# Mutating a minibinder against a DUF3764 protein

The target was a DUF3764 domain-containing protein from Rhodospirillales, possibly a single domain of it.

Target sequence: MSLTAIITFEISNTYEEWEPGFYAAQPTARKAGIYDLAHGYDPENPNKCMVVVQAPSVEALQEFFNKNVEAVAASGHIIESTLISFYNV

Starting binder sequence: SDEDLSISELVEKLIKNARKILGKRSGSEKVKKAEEALKKKPSLSALYSLAFVVIFMGIRGASRSDIRKFRRLFRILKRKLKKQ

Structure prediction before any mutation:
């Protein structure tokens, strides 16, 4: 069983500066079974971003973020702004 | 005000707020590990790790008031840790 997670957050840089770091993280995410389905930003507030990922479990996604927390913060992702919703698929 | 609190006082206050957000999930091993790491050595890495635990396990069910308090305490502590 797998799930889709919708993750929203704010960034401290620009989307153009943030997005390359997101792409760079994808090989590591794929090794953990986490796949990028969509990502983008709010056109009226470009510092508000979202990603949609597929993951094998909530636990797997949580472990990935915990293991990579410094890289996530360094990419511009404002950690405390993060909201996550989970959907079985 | 919370701006005047020491790092140790902010850590304790943040953890208290995190436990309120987490409810009965506050007893889980992941929560205990994150709390102990932050208490033992307050650092940006430990702070971020606690934030993700709260986000994954409790934020969806938390009141807006508790979320705002968590974010406020988090931001104050983040600023103080960056000055170290």
């Amino acid at each position: 069983m797998s799930l889709t997670a919708i993750i929203t957050f704010e960034i401290s840089n620009t989307y153009e500066e943030w997005e390359p770091g997101f792409y760079a993280a994808q090989p590591t995410a794929r090794k953990a079974g986490i796949y990028d389905l969509a990502h983008g930003y709010d056109p009226e507030n470009p510092n508000k971003c979202m990603v949609v990922v597929q993951a094998p479990s909530v636990e797997a996604l949580q472990e990935f973020f915990n293991k990579n927390v410094e890289a996530v913060a360094a990419s511009g992702h404002i950690i405390e702004s993060t909201l996550i919703s989970f959907y079985n698929v | 005000s919370d701006e005047d609190l020491s790092i140790s006082e902010l850590v304790e206050k943040l953890i208290k707020n995190a436990r309120k957000i987490l409810g009965k999930r506050s007893g889980s091993e992941k929560v205990k590990k994150a709390e102990e790491a932050l208490k033992k050595k307050p650092s940006l890495s430990a702070l971020y790790s606690l934030a993700f635990v709260v986000i994954f396990m409790g934020i969806r069910g938390a009141s807006r008031s508790d979320i705002r308090k968590f974010r406020r305490l988090f931001r104050i502590l983040k600023r103080k840790l960056k000055k170290q």

Every structure and outcome here was computed, and none was measured.

## 1. F56→M

With F56→M, predicted affinity fell sharply relative to the starting design, which remained the reference. F56, on the binder's third helix, had rested against target L61, Q62, F65, I84 and F86, a mostly hydrophobic patch where a helix meets a strand. Methionine lost F65 but kept the rest, while binder K30 gained a hydrogen bond to target Q62. The slimmer side chain probably filled the patch less fully in this setting.

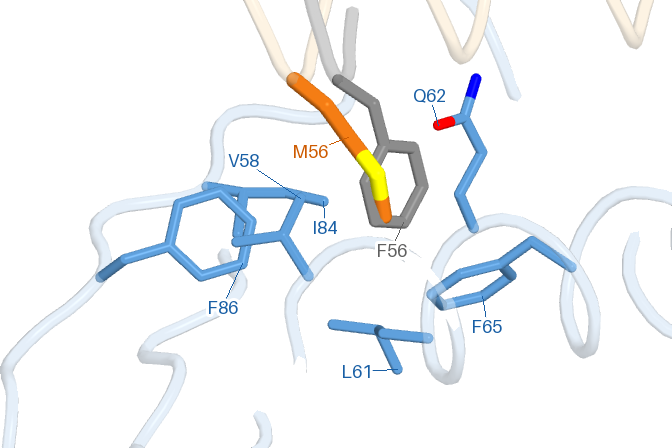
F56→M among target L61, Q62, F65, I84 and F86, with the old side chain in gray, the new one in orange and target residues in blue. In every panel, a dashed line is a polar contact in that particular model; the text goes by what most predictions agree on, which may be fewer bonds.

## 2. K13→E/F52→M

K13→E/F52→M was predicted to bind more tightly and became the reference. Binder position 13, on the first helix, had no lasting contact with the target in either form. On the third helix, M52 retained the phenylalanine's contacts with target F65 and V69 but gave up V72 and I79. A smaller footprint does not explain the gain, and neither mutation can be credited separately.

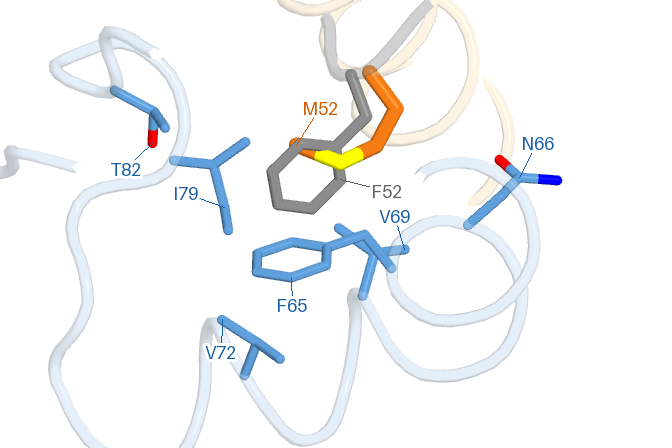
F52→M with target F65, V69, V72 and I79.

## 3. A34→L/F56→M

The A34→L/F56→M variant came out behind in the prediction and was dropped. Binder position 34, on the second helix, stayed out of the interface, and M56 again missed target F65. Binder M52 and F74 gained contact with target I79, but binder I59 left target L83 and binder R71 lost its hydrogen bond to the backbone of target S81. The losses may have outweighed the gains.

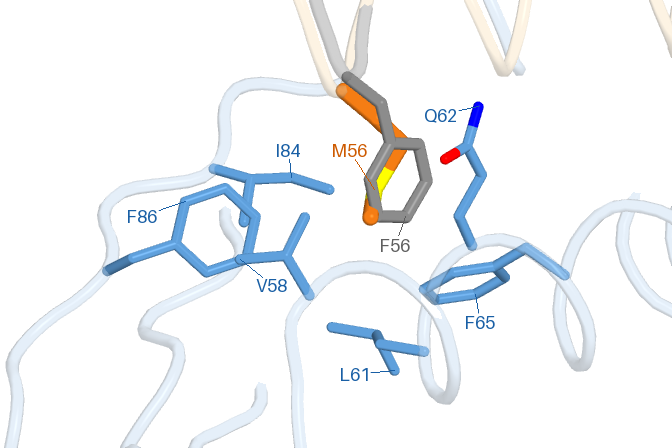
F56→M with target L61, Q62, F65, I84 and F86.

## 4. F70→W

F70→W raised predicted affinity and was carried forward. The phenylalanine, on the binder's fourth helix, had made no consistent contact with the target, whereas tryptophan reached target E80. Its larger ring plausibly added buried surface beside a glutamate that the same helix already engaged.

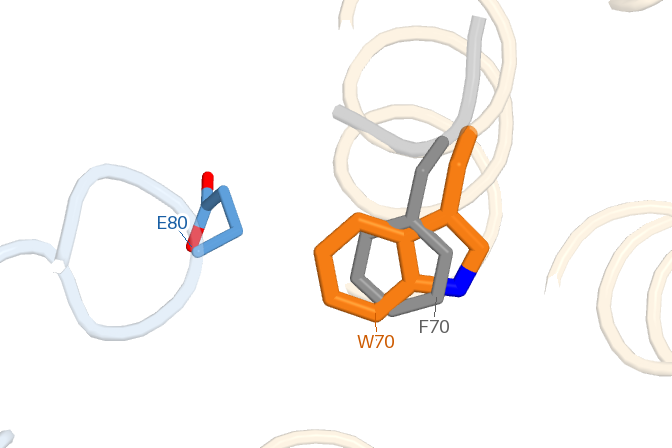
F70→W beside target E80.

## 5. S49→T/F56→E

For S49→T/F56→E, the prediction was much weaker binding, so the reference stood. Serine and threonine at binder position 49 both merely grazed target N66. E56 kept only target Q62, abandoning L61, F65, I84 and F86. The likely problem was the carboxylate, which is costly to strip of water and gets little back from hydrophobic neighbors.

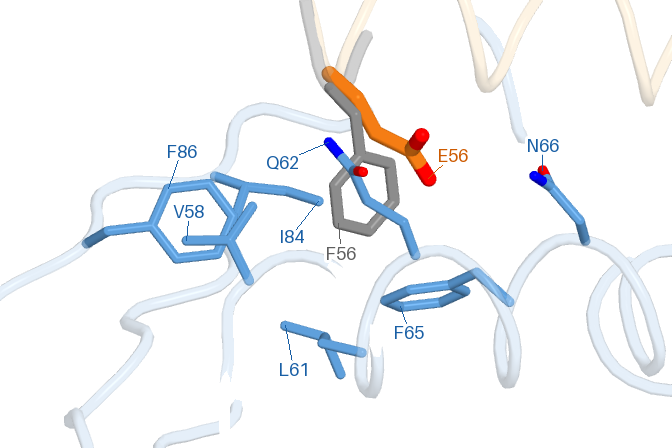
F56→E with target L61, Q62, F65, I84 and F86.

## 6. I55→Y/K78→R

I55→Y/K78→R finished far behind in the prediction and was discarded. Binder I55 had nestled against target I79, T82 and I84, while binder K78 formed a salt bridge with target E80. The variant could not be placed reliably on the target, so its contacts are unknown. Arginine preserves the charge, which makes crowding by the bulky tyrosine a reasonable but unproven guess.

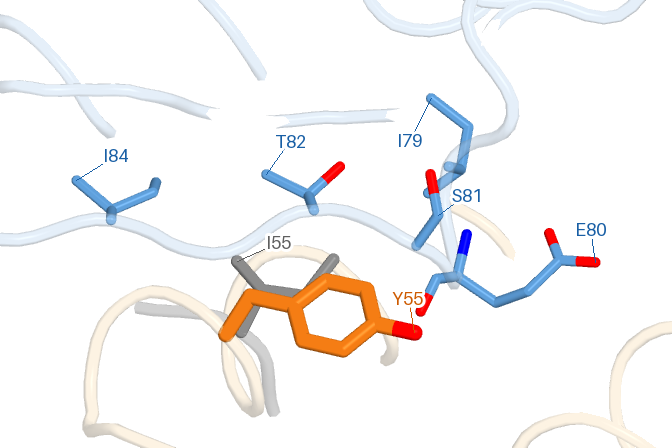
I55→Y near target I79, T82 and I84.

## 7. I59→M/G61→S

The pair I59→M/G61→S was expected to help, and it became the new reference. Binder M59 lay against target L83 just as isoleucine had, and neither residue at binder position 61 engaged the target. The contacts leave the gain unexplained. Methionine may have fitted the strand more comfortably, or replacing a flexible glycine may have steadied the third helix.

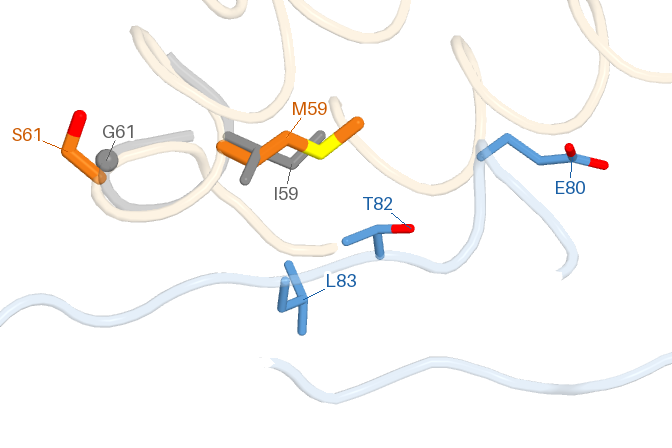
I59→M and G61→S with target E80, T82 and L83.

## 8. F56→L/W70→R

Predicted affinity dropped steeply with F56→L/W70→R, and neither mutation was kept. Binder L56 touched target Q62 and I84 but fell short of L61, F65 and F86. R70 replaced a tryptophan that only skimmed target E80 in this reference, and hydrogen-bonded to that residue's backbone. Meanwhile, binder R71 lost its backbone hydrogen bonds to target E80 and S81 and paired with target E10. Both the underfilled patch and the rearranged arginines could have contributed.

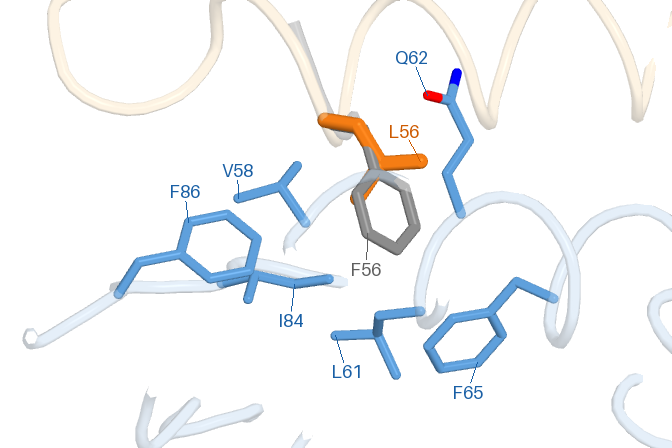
F56→L with target L61, Q62, F65, I84 and F86.

## 9. N17→I/S49→K/F56→M

N17→I/S49→K/F56→M was predicted to bind more weakly and was set aside. Binder position 17 remained outside the interface, and the longer K49 reached target V69. M56 once more lacked the contact with target F65. Binder M52 picked up target I79 as binder I55 let go of it, and binder M59 slipped off target L83. Thinner hydrophobic coverage may account for the decline.

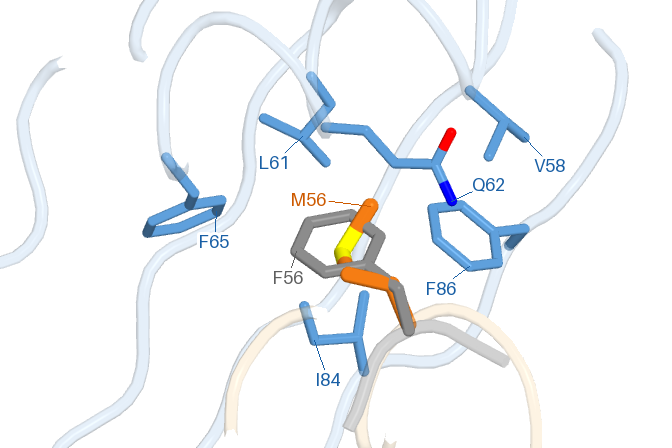
F56→M with target L61, Q62, F65, I84 and F86.

## 10. S49→K/V53→L/F56→M

S49→K/V53→L/F56→M came out ahead in the prediction and took over as the reference. Binder K49 settled against target N66, which serine had only brushed, while L53 lacked even valine's faint contact with target Q62. This time M56 reached the phenylalanine's whole patch, including target F65. Binder M52 traded target V69 for I79, and binder M59 held on to target L83.

This variant differed from the previous one only in carrying V53→L and lacking N17→I. Leucine may have helped seat the helix so that methionine fitted, although the absence of I17 could also have mattered.

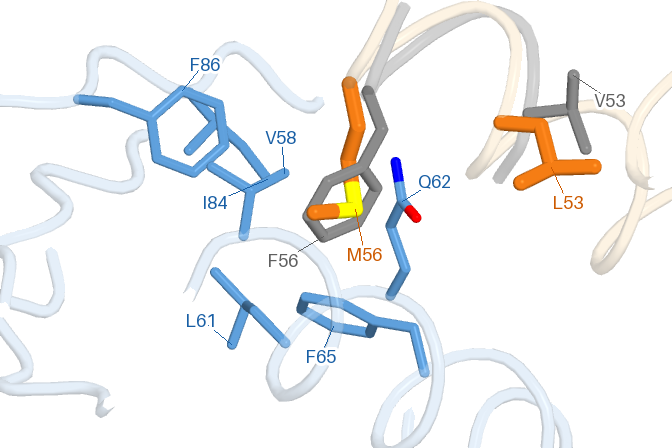
F56→M and V53→L with target L61, Q62, F65, I84 and F86.

## 11. S45→R/M56→R/F74→I

The combination S45→R/M56→R/F74→I was expected to hurt badly and went no further. Binder R45 turned serine's hydrogen bond with target E70 into a salt bridge. R56 touched target V58 and hydrogen-bonded to Q62, but left L61, F65, I84 and F86. The smaller I74 lost target I79, and binder R75 lost its salt bridge to target E80. The new polar contacts apparently could not make up for those losses.

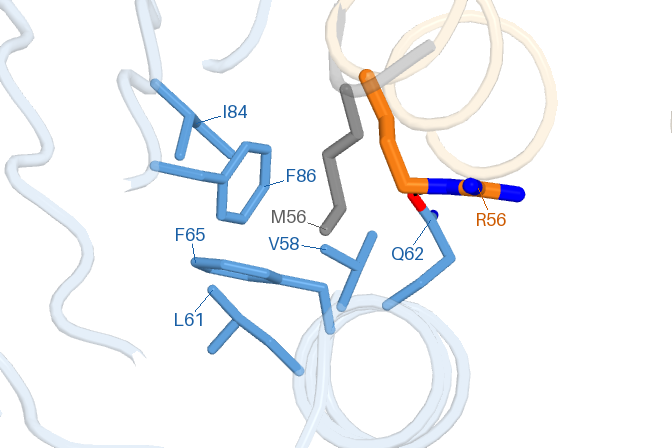
M56→R with target V58, L61, Q62, F65, I84 and F86.

## 12. M56→Q/R71→N

With M56→Q/R71→N, the binder was predicted to bind far more weakly, leaving the reference in place. Glutamine is about as long as methionine but polar, and it retained only target Q62 and I84. The short N71 could not reproduce arginine's hydrogen bond to the backbone of target E80, and binder R75 also lost its salt bridge there. Damage in both regions probably added up.

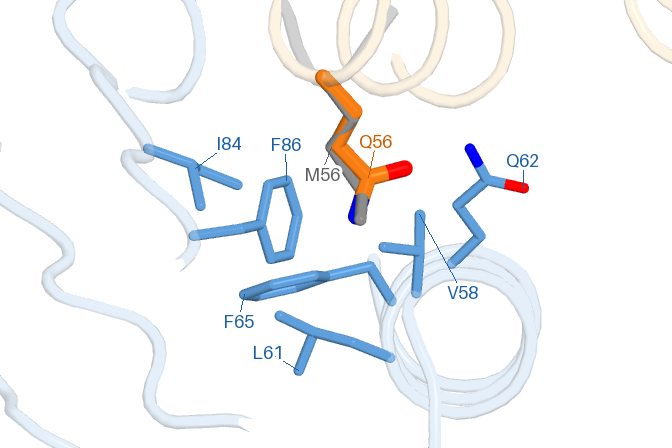
M56→Q with target L61, Q62, F65, I84 and F86.

## 13. Y48→L

Y48→L lowered predicted affinity, so tyrosine stayed. On the binder's third helix, its ring had spanned target V69, A73 and I79, whereas leucine missed A73. Binder M52 gained target V69 and binder I55 gained target I79, without rescuing the result. This shallow hydrophobic surface seemed to suit the longer, flatter side chain.

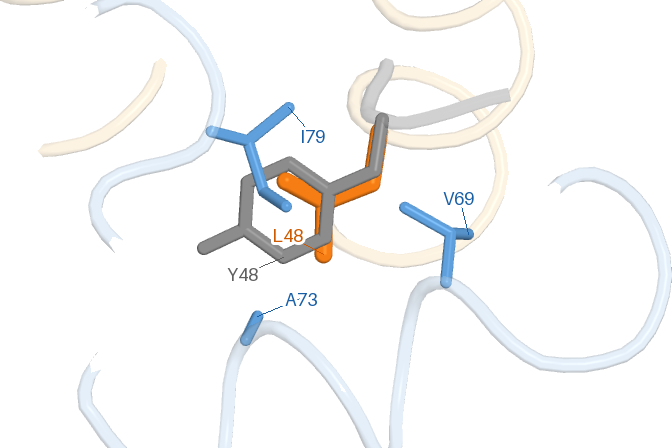
Y48→L with target V69, A73 and I79.

## 14. R60→L

R60→L left predicted affinity essentially unchanged and was not adopted. The arginine, late in the binder's third helix, had leaned on target F86, while leucine touched I84 and S85 on the same strand. One contact surface appears to have been exchanged for another of similar value.

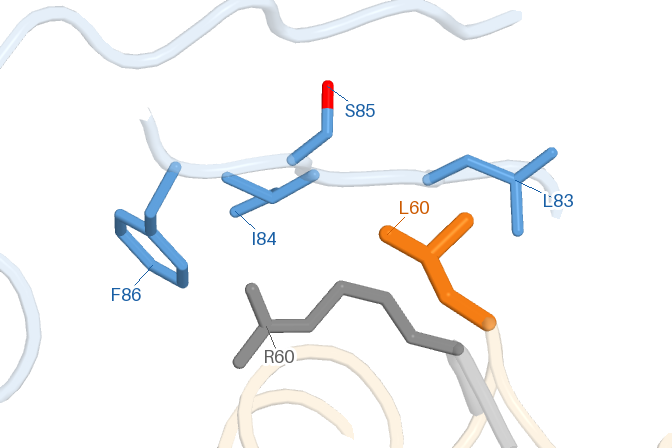
R60→L beside target I84, S85 and F86.

## 15. Y48→K/I55→V/M56→F

Y48→K/I55→V/M56→F trailed by a wide margin in the prediction and was not retained. Binder K48 formed a salt bridge with target E70 and still touched A73, but lost V69 and I79. V55 kept isoleucine's contact with target T82, and F56 covered the same residues as methionine. Losing the tyrosine's hydrophobic cover is a plausible cause, though binder K30 also lost its hydrogen bond to target Q62.

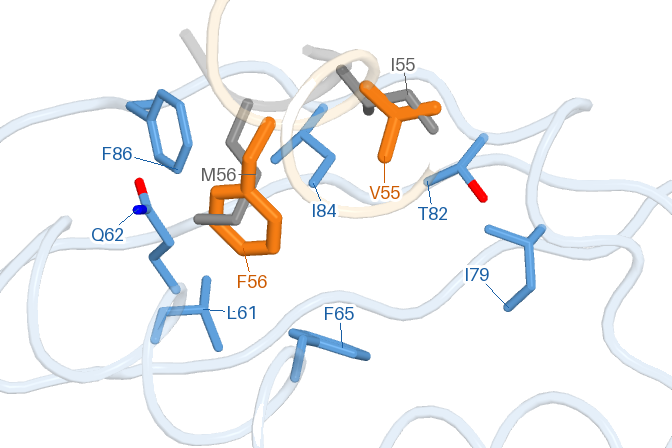
M56→F and I55→V with target L61, F65, I79, T82, I84 and F86.

## 16. K33→E/M56→F/K78→R

Predicted affinity fell with K33→E/M56→F/K78→R, and the reference held. Binder position 33 stayed clear of the target, R78 preserved the salt bridge to target E80, and F56 matched methionine's contacts. Binder M52, L53 and I55 gained contacts, but binder K30 again lost its hydrogen bond to target Q62. That loss offers only a tentative explanation, since gaining the same bond had not rescued the first variant.

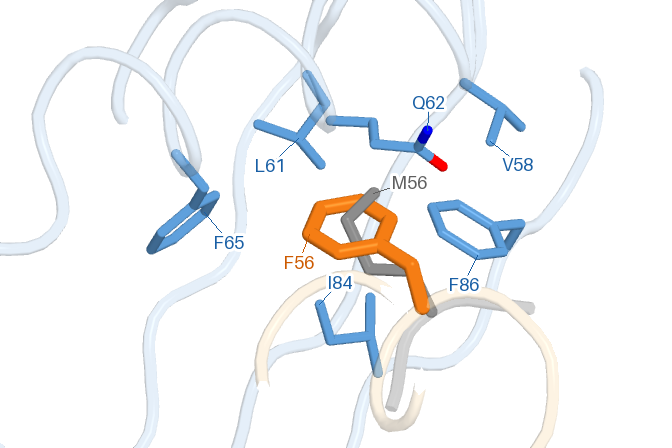
M56→F with target L61, Q62, F65, I84 and F86.

## 17. K30→Y/Y48→W/K78→R

The K30→Y/Y48→W/K78→R variant was predicted to bind much more weakly and was dropped. On the binder's second helix, Y30 hydrogen-bonded to target E63 in place of lysine's bond to Q62. W48 kept target V69, A73 and I79 and added E70, while R78 maintained the salt bridge to target E80. These contacts do not explain so large a fall, and no single mutation can be blamed.

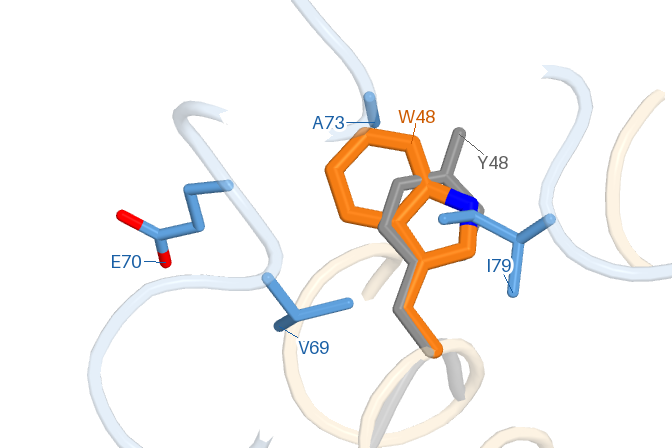
Y48→W with target V69, E70, A73 and I79.

## 18. Y48→I

Y48→I caused a large fall in predicted affinity and was not kept. Like leucine, binder I48 touched target V69 and I79 but missed A73, and binder I55 gained target I79. Both substitutions suggest that the tyrosine's reach mattered. Isoleucine's branch near the backbone is less comfortable in a helix, which may explain why it fared worse than leucine despite matching contacts.

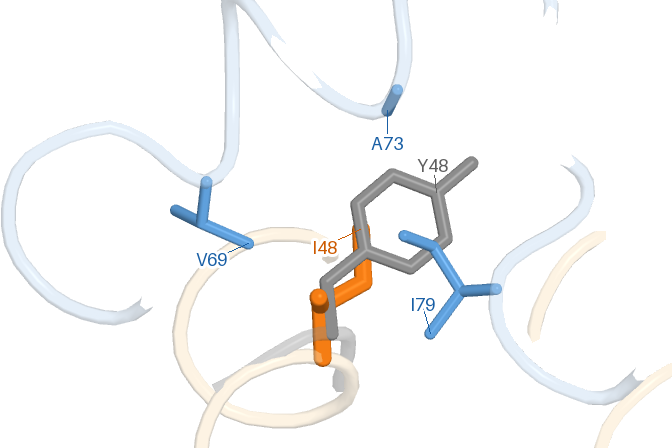
Y48→I with target V69, A73 and I79.

## What this target wants from a binder

The best design overall was variant 10, carrying K13→E/S49→K/F52→M/V53→L/F56→M/I59→M/G61→S/F70→W. It had a confidently modelled interface and was predicted to bind far more tightly than the starting design.

Final binder sequence: SDEDLSISELVEELIKNARKILGKRSGSEKVKKAEEALKKKPSLSALYKLAMLVIMMGMRSASRSDIRKWRRLFRILKRKLKKQ

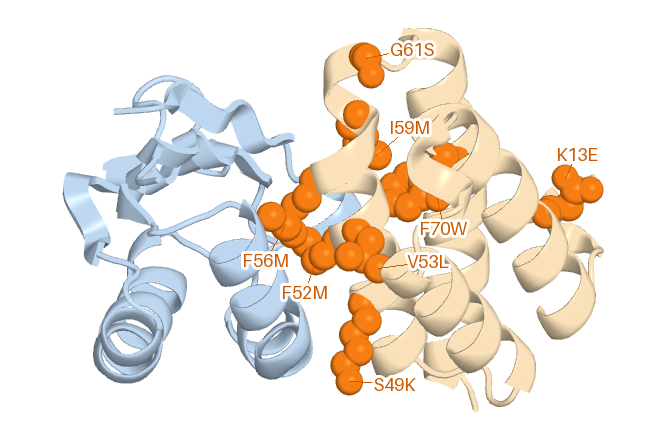
The whole final complex, with the target in pale blue, the binder in pale orange and side chains that differ from the start as orange spheres.

The predictions favor a hydrophobic face along the binder's third helix. Position 56 needs a nonpolar side chain that covers target L61, F65, I84 and F86. Phenylalanine did so in the earlier designs, while methionine came out ahead only in the variant where it also reached F65. Tyrosine is favored at 48, across target V69, A73 and I79. Binder M52, I55 and M59 complete the face against target F65, I79, T82 and L83, and position 60 tolerated either arginine or leucine.

On the fourth helix, the predictions favor surrounding target E80 with aromatic W70 and F74, salt bridges from R75 and K78, and a backbone hydrogen bond from R71. At the margins, binder K30, S45 and K49 met target Q62, E70 and N66, though their individual value was not isolated.

The predictions argue against shorter aliphatic residues at 48 and, from combined mutations, against charged, polar or short side chains at 56 and tyrosine at 55. Every variant that gained a salt bridge while giving up hydrophobic cover came out far behind in the prediction.